Redesigning a helical minibinder against a YozE SAM-like domain, round by round

The target is a YozE SAM-like domain-containing protein from Bacillota, a small helical protein; the sequence here may be one domain of something larger. The binder is a 94-residue minibinder.

Target sequence: MSFYDWLQEFVDVNLPIGDFAKDAKADKTFPKNVSDWKALEQYIKTVNPQNPELEIIRNVFNYYLAEKNR

Starting binder sequence: SNRERVIGTLKTILETAILMKEGKFEEAKEKIKEAEKKIEKVEDKKQKEQLKKIVELVKKGDKKKLNKIENLIALSPDEDIENLLEELLKLGEN

Co-folded model of the target and the binder:
Amino acid sequence: MSFYDWLQEFVDVNLPIGDFAKDAKADKTFPKNVSDWKALEQYIKTVNPQNPELEIIRNVFNYYLAEKNR
Amino acid sequence: SNRERVIGTLKTILETAILMKEGKFEEAKEKIKEAEKKIEKVEDKKQKEQLKKIVELVKKGDKKKLNKIENLIALSPDEDIENLLEELLKLGEN
Repeated sequence: MSFYDWLQEFVDVNLPIGDFAKDAKADKTFPKNVSDWKALEQYIKTVNPQNPELEIIRNVFNYYLAEKNR
Repeated sequence: SNRERVIGTLKTILETAILMKEGKFEEAKEKIKEAEKKIEKVEDKKQKEQLKKIVELVKKGDKKKLNKIENLIALSPDEDIENLLEELLKLGEN
């Protein structure tokens, strides 16, 4: 399961992960198959250089990677 | 503080959900007792009742709901505990 597909399961949740999922759905340039934090971080900094939720997104992505590898 | 007690309770609930998913039911029973004790120390009456309902949801053992409970607690920042509790309660509506 890609990061994008996994993330979309939270799109209707009223929490920061849901906000991120909505942003990802709205952006056609989102790196849907990203598997490396540096690549995702580069995308986020390109579209929002001072994103205050960068640490939250990092935790979300690390959780996805851990869940995928179980 | 009340917020710290709610956060501590949610972490115990997270551990319980993981144990339930792993089939470690005797360990999960002990964690449920721990969570129930922590809930009684929560000062906010609304949040205390919400946490009690969430523990009952975990006890039902629905694997899909246990997975969602784990995900939501693990991925939610401490600043959104009110919204987190509401989202967890929505799982009991289905």

The site on the target combines a greasy, aromatic face with a more polar rim. Helices supply Trp6, Glu9, Phe10, Pro16, Ile17, Ile56, Asn59, Val60, Tyr63 and Glu67, while loops supply Asp12, Val13, Asn14, Leu15, Glu53 and Arg70. The starting binder addresses it mainly with its fourth helix, the loop that follows, and its fifth helix. On the fourth helix, Leu75 sits against the target's Trp6, Val60 and Tyr63, Leu72 against Phe10 and Val13, and Asn71 against Phe10 and Tyr63. In the loop, Pro77 meets Pro16 and Ile56. On the fifth helix, Glu87 lies over Val13, Asn14 and Leu15 and hydrogen-bonds to the backbone of Asn14. Structures and outcomes alike are computed, not measured, so whether any of these designs really binds is unknown.

The first round tests D80Y, in the loop between the fourth and fifth helices. In the starting binder, Asp80 rests against the target's Pro16. The mutation is computed to be highly favorable, and D80Y becomes the template. Tyr80 still lies against Pro16, while elsewhere the binder's Lys68 gains a hydrogen bond to the backbone of Glu9 and Asn83 gains one to the backbone of Asn14. An aromatic ring probably suits a proline surface better than a small charged group does.

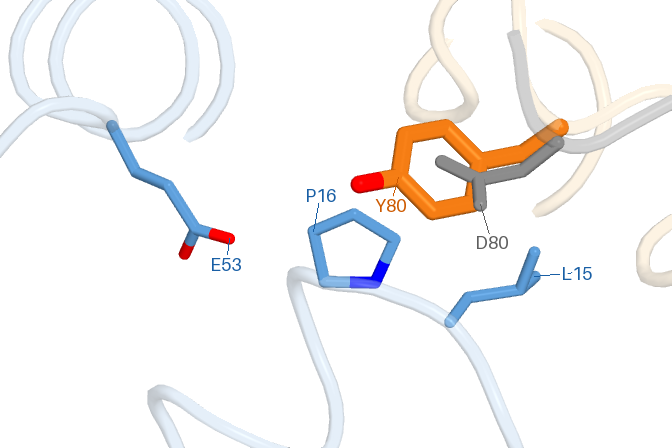
Close-up of D80Y, with the old side chain in gray, the new one in orange and the target's Leu15, Pro16 and Glu53 in blue. Here and below, any dashes link polar atoms that lie close in one sampled model; some don't hold up in repeat predictions, and the text doesn't count them.

Next comes E87M, on the fifth helix. Glu87 covers the target's Val13, Asn14 and Leu15 and hydrogen-bonds to the backbone of Asn14. Computed binding goes down sharply, so the template is unchanged. The model does not settle on a reliable placement for the variant, which leaves no new contacts to interpret. Methionine's side chain cannot replace the carboxylate's hydrogen bond, a plausible part of the loss.

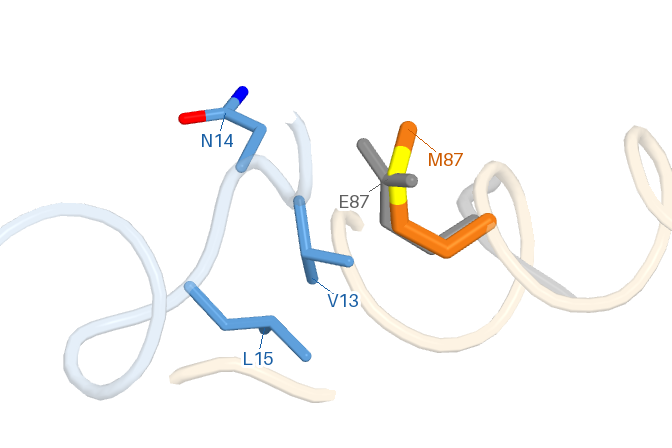
Close-up of E87M, with the target's Val13, Asn14 and Leu15.

The same position then receives a basic residue, E87R, in place of the glutamate that holds the Asn14 backbone. This too is predicted to be severely damaging, and the template stays. The binder is modeled in a different pose, with Arg87 making no lasting contact with the target. Reversing the charge removes the carboxylate, though the contacts alone do not explain why the whole binder shifts.

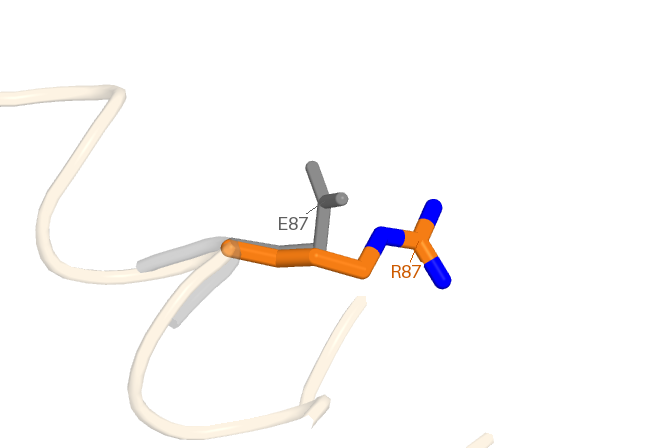
Close-up of E87R, with the old binder laid onto the new pose and no target residue close enough to be drawn.

E87S puts a small polar side chain in the same place, again replacing Glu87's contacts with Val13, Asn14 and Leu15. Predicted affinity decreases, plainly but less drastically than with methionine or arginine, and the template is kept. Ser87 only grazes those three target residues, and its hydrogen bond to Asn14 is gone. The binder's Asn71 now hydrogen-bonds to Glu67 but gives up its packing against Tyr63. Serine is probably too short to fill the space glutamate occupied.

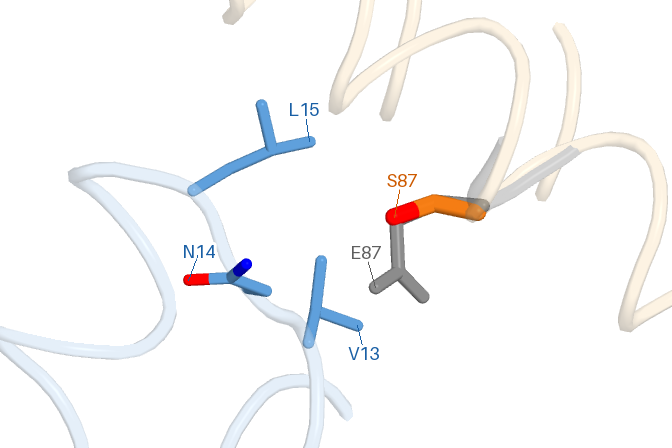
Close-up of E87S, with the target's Val13, Asn14 and Leu15.

The following round moves to the loop with P77K. Pro77 touches the target's Pro16 and Ile56. The mutation is computed to be strongly unfavorable and is not carried forward. No dependable pose emerges, so the fate of the lysine cannot be read from contacts. One likely factor is that a charged chain is a poor match for the nonpolar surface that proline covers.

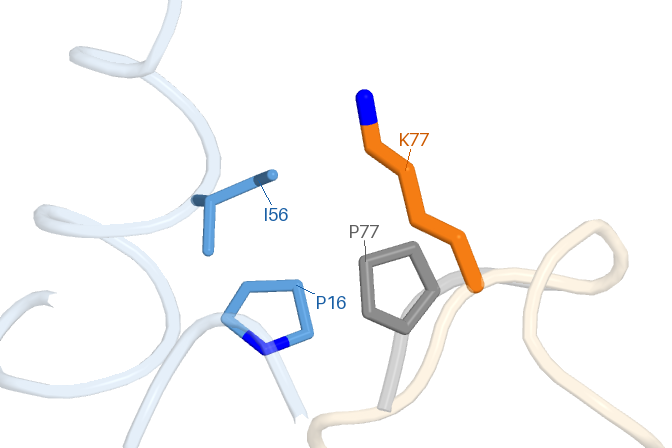
Close-up of P77K, with the target's Pro16 and Ile56.

E87L returns to the fifth helix, exchanging the hydrogen-bonding glutamate for a purely greasy side chain. Computed binding falls heavily, and the template stands. Leu87 does reach Val13 and Leu15, but the hydrogen bond to Asn14 disappears. Lys68 also loses its bond to the Glu9 backbone, Leu72 leaves Phe10 and Leu84 leaves Leu15. Hydrophobic contact apparently does not make up for the lost polar one and the changes around it.

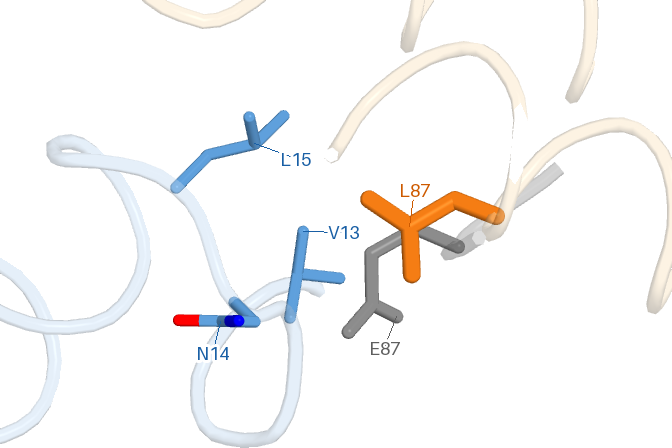
Close-up of E87L, with the target's Val13, Asn14 and Leu15.

N67T tests the fourth helix near its start, where Asn67 makes only marginal contact with the target's Glu67. The change is predicted to be tolerated, with essentially no difference in binding, and the template is retained. Thr67 has no stable partner on the target. Since the asparagine contributed little contact, there was probably little to lose.

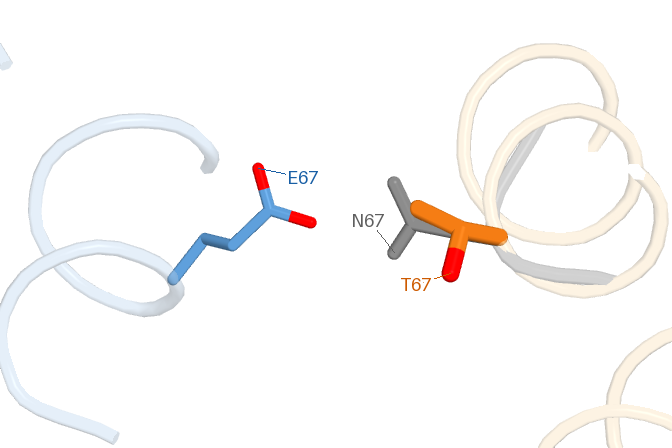
Close-up of N67T, with the target's Glu67.

A74I enlarges a side chain further along that helix, where Ala74 already sits against the target's Tyr63. Predicted affinity is unchanged, so Ala74 remains in the template. Ile74 keeps the contact with Tyr63, while the binder's Glu70 comes near the target's Glu67, a pairing of two negative charges. That repulsion may offset whatever the added bulk offers.

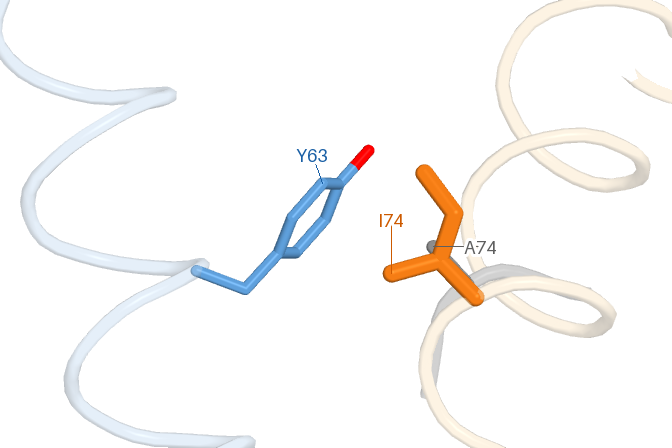
Close-up of A74I, with the target's Tyr63.

P77I asks whether another nonpolar residue can stand in for the loop proline against Pro16 and Ile56. The mutation is predicted to be very damaging, and Pro77 stays in the template. As with lysine, the model gives no trustworthy placement. Because isoleucine is itself greasy, lost hydrophobicity cannot be the full account; proline's rigidity in the loop may matter as well.

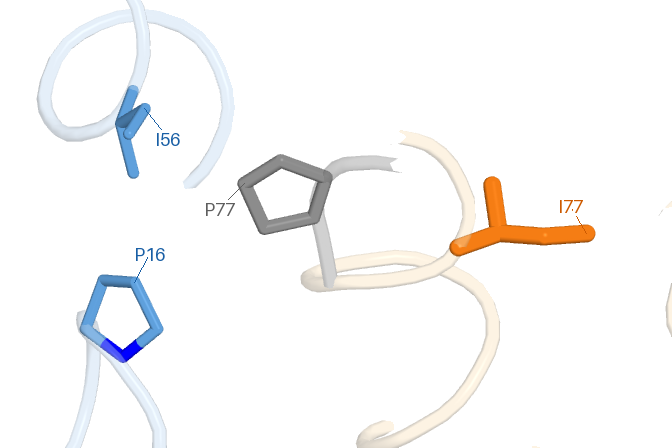
Close-up of P77I, with the variant laid onto the earlier design's pose and the target's Pro16 and Ile56.

L75P changes the residue at the heart of the fourth helix's contact surface. In the template, Leu75 touches the target's Trp6, Phe10, Ile17, Val60 and Tyr63. The swap is computed to be markedly unfavorable, and the leucine is kept. Pro75 retains only Val60, and the neighboring Pro77 loses Pro16. Proline is a poor fit within a helix, and its smaller side chain covers less of the pocket.

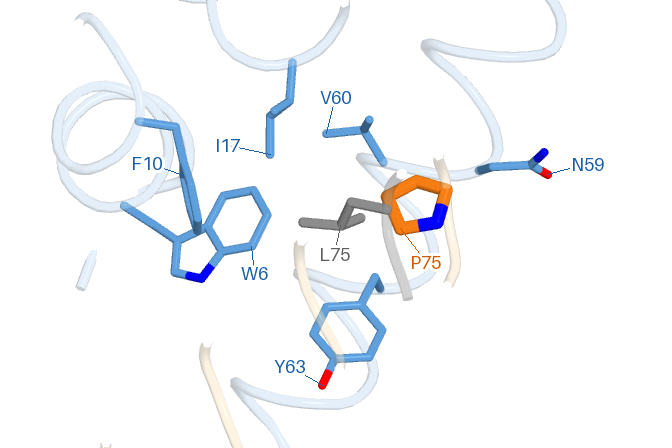
Close-up of L75P, with the target's Trp6, Phe10, Ile17, Asn59, Val60 and Tyr63.

L75E/E87Y alters two contact points together: Leu75 in its greasy pocket, and Glu87 with its bond to the Asn14 backbone. Computed binding drops severely, and neither mutation is carried forward. Neither new side chain can be placed reliably. A negative charge among nonpolar residues is an expected problem at position 75, but the pair cannot show how much each mutation contributes.

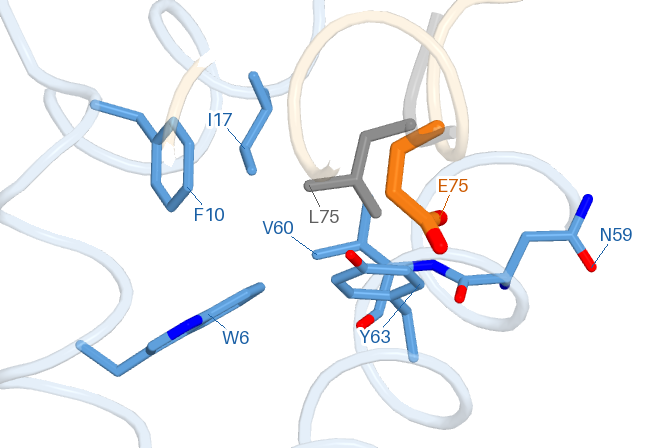
Close-up of L75E, with the variant laid onto the earlier design's pose and the target's Trp6, Phe10, Ile17, Asn59, Val60 and Tyr63.

L84M/E87L pairs two changes on the fifth helix. Leu84 rests on the target's Leu15, and Glu87 makes its usual contacts with Val13, Asn14 and Leu15. The combination is predicted to be highly damaging, leaving the template as it was. Its pose is too uncertain to yield contacts. E87L alone already causes a large loss, so this round says little about methionine at position 84.

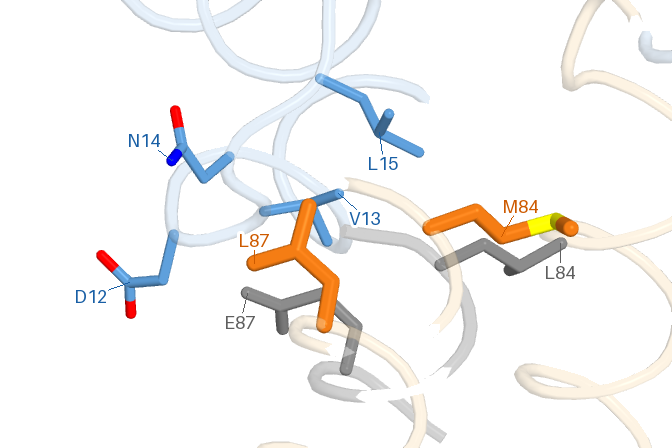
Close-up of L84M/E87L, with the target's Asp12, Val13, Asn14 and Leu15.

K21R turns to the first helix, where Lys21 lies near the target's Arg70, positive beside positive. Predicted affinity increases clearly, and K21R joins D80Y in the template. Arg21 remains close to the like-charged Arg70 but now makes direct packing contact with it. Arginine's larger side chain probably provides that extra contact, despite the unfavorable charge pairing.

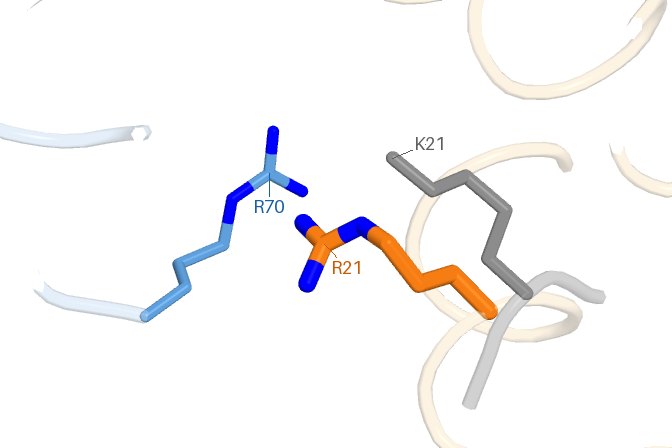
Close-up of K21R, with the target's Arg70.

E70D shortens an acidic side chain on the fourth helix. Glu70 forms a salt bridge with the target's Arg70. The mutation is computed to be very unfavorable, so Glu70 stays. Asp70 hydrogen-bonds to Tyr63 but loses the salt bridge and sits near the negatively charged Glu67; Arg21 also lets go of Arg70. The charge is the same, so the shorter reach is the likely difficulty.

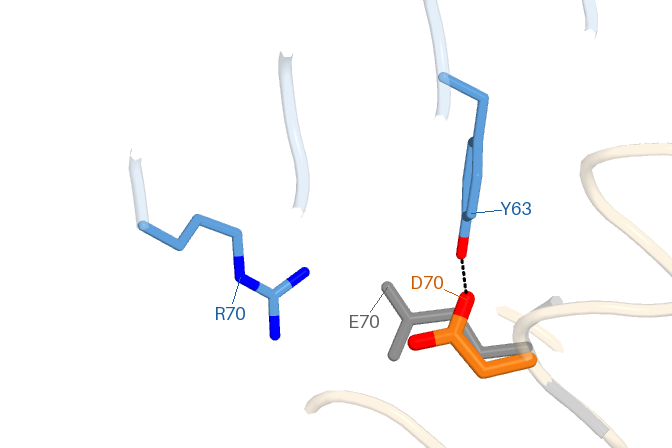
Close-up of E70D, with the target's Tyr63 and Arg70.

N71A trims a polar side chain that touches the target's Phe10 and Tyr63 and hydrogen-bonds to Tyr63. Computed binding goes up clearly, and N71A is added to the template. Ala71 still contacts both aromatic residues, and Glu70 now hydrogen-bonds to Tyr63. Leu75 gains Asn59 while losing Trp6 and Phe10, so the gain is not simply a matter of more contact. A small nonpolar residue may suit this aromatic spot better than a polar one.

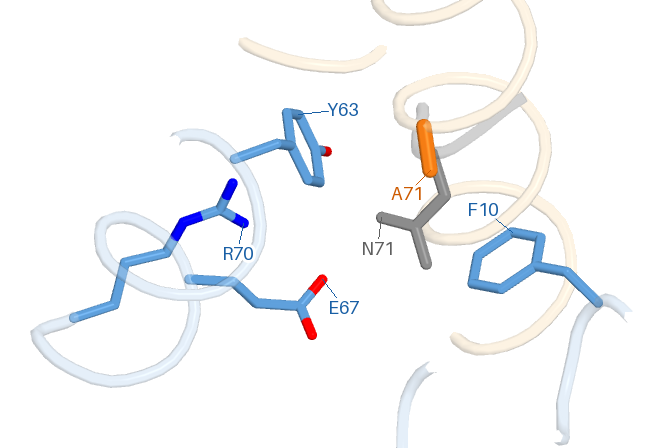
Close-up of N71A, with the target's Phe10, Tyr63, Glu67 and Arg70.

N67A/S76T changes two residues at the margins: Asn67, which only brushes Tyr63, and Ser76, which only brushes Leu15. Together they are predicted to be advantageous, a plain gain, and both enter the template. Ala67 remains peripheral, whereas Thr76 now packs against Leu15. Arg21 forms a salt bridge with the target's Glu67, although some contacts by Leu72 and Tyr80 are lost. The new salt bridge and threonine's extra methyl group may both help, but the round does not separate the two mutations.

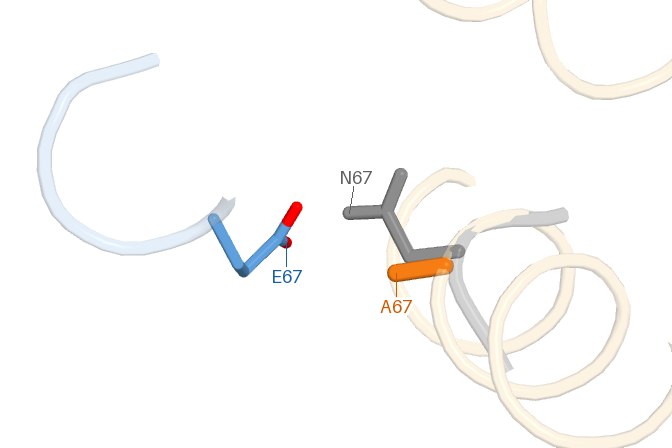
Close-up of N67A, with the target's Glu67.

A71L/N83D starts from Ala71, which touches Phe10 and Tyr63 and hydrogen-bonds to Tyr63 through its own backbone, and Asn83, which lies at the edge of Asn14 and Leu15. Predicted affinity decreases greatly, and both mutations are dropped. Leu71 reaches Trp6 as well as Phe10 and Tyr63, but its backbone bond is lost, as are Lys68's bond to Glu9 and Leu72's contact with Phe10. Asp83 stays peripheral. Leucine's bulk may disturb the close fit, though the pair leaves the cause unresolved.

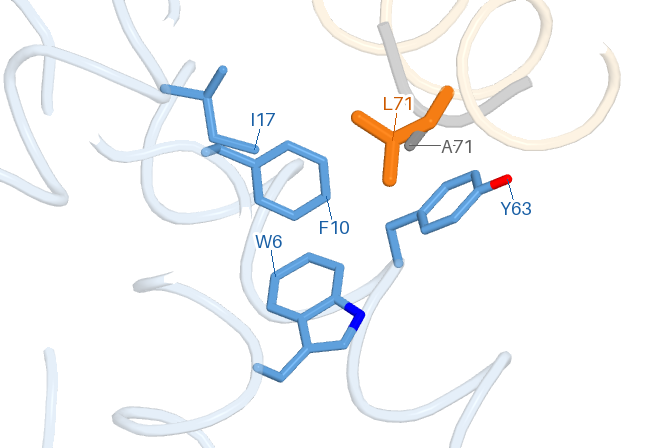
Close-up of A71L, with the target's Trp6, Phe10, Ile17 and Tyr63.

E87T revisits the glutamate that spans Val13, Asn14 and Leu15 and bonds to the Asn14 backbone. The mutation is predicted to be tolerated, with binding about level, and Glu87 is retained. Thr87 keeps Val13 and Leu15, and the binder's Asn83 hydrogen-bonds to the Asn14 backbone. That bond may compensate for the one glutamate loses, even though Lys68 gives up its packing on Phe10.

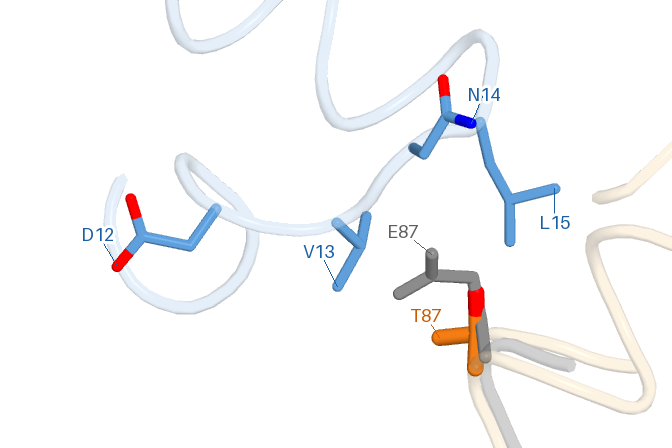
Close-up of E87T, with the target's Asp12, Val13, Asn14 and Leu15.

The overall best design is therefore the template from N67A/S76T, which carries K21R, N67A, N71A, S76T and D80Y. Its computed binding is far better than the starting binder's, and its predicted interface is confident.

Final binder sequence: SNRERVIGTLKTILETAILMREGKFEEAKEKIKEAEKKIEKVEDKKQKEQLKKIVELVKKGDKKKLAKIEALIALTPDEYIENLLEELLKLGEN

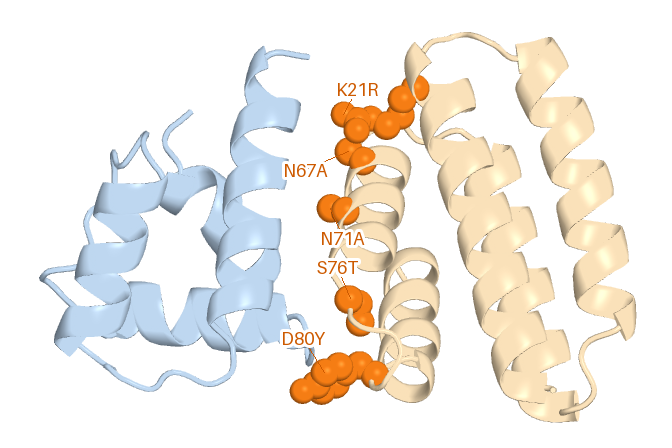
The whole final complex, with the target in pale blue, the binder in pale orange and the side chains that differ from the start as orange spheres.

What the predictions favor is a greasy center with well-placed polar contacts around it. At the center, binder position 75 wants leucine against the target's Asn59, Val60 and Tyr63; proline is predicted to be damaging there, and glutamate fails in a pair. Position 71 favors alanine over asparagine beside Phe10 and Tyr63, while leucine looks risky, with the doubt that it was tried only alongside N83D. Position 74 accepts alanine or isoleucine equally against Tyr63.

Around that center, position 70 needs glutamate, long enough to pair with the target's Arg70; aspartate is not an equivalent. Position 21 favors arginine over lysine, and in the final model it bridges to Glu67. Position 80 strongly favors tyrosine over aspartate next to Pro16. Position 77 should stay proline, since both lysine and isoleucine cost the model its reliable pose. Threonine at 76 and alanine at 67 are supported only as a pair, though position 67 also tolerated threonine earlier.

Position 87 is best left as glutamate, covering Val13, Asn14 and Leu15 and holding the Asn14 backbone. Threonine is the one substitute predicted to hold level, and only in the later template; serine is worse, and leucine, methionine and arginine are much worse. The general caution is to avoid trading that polar contact for grease or positive charge, and to avoid putting charge or a helix-breaking proline into the pocket filled by Leu75.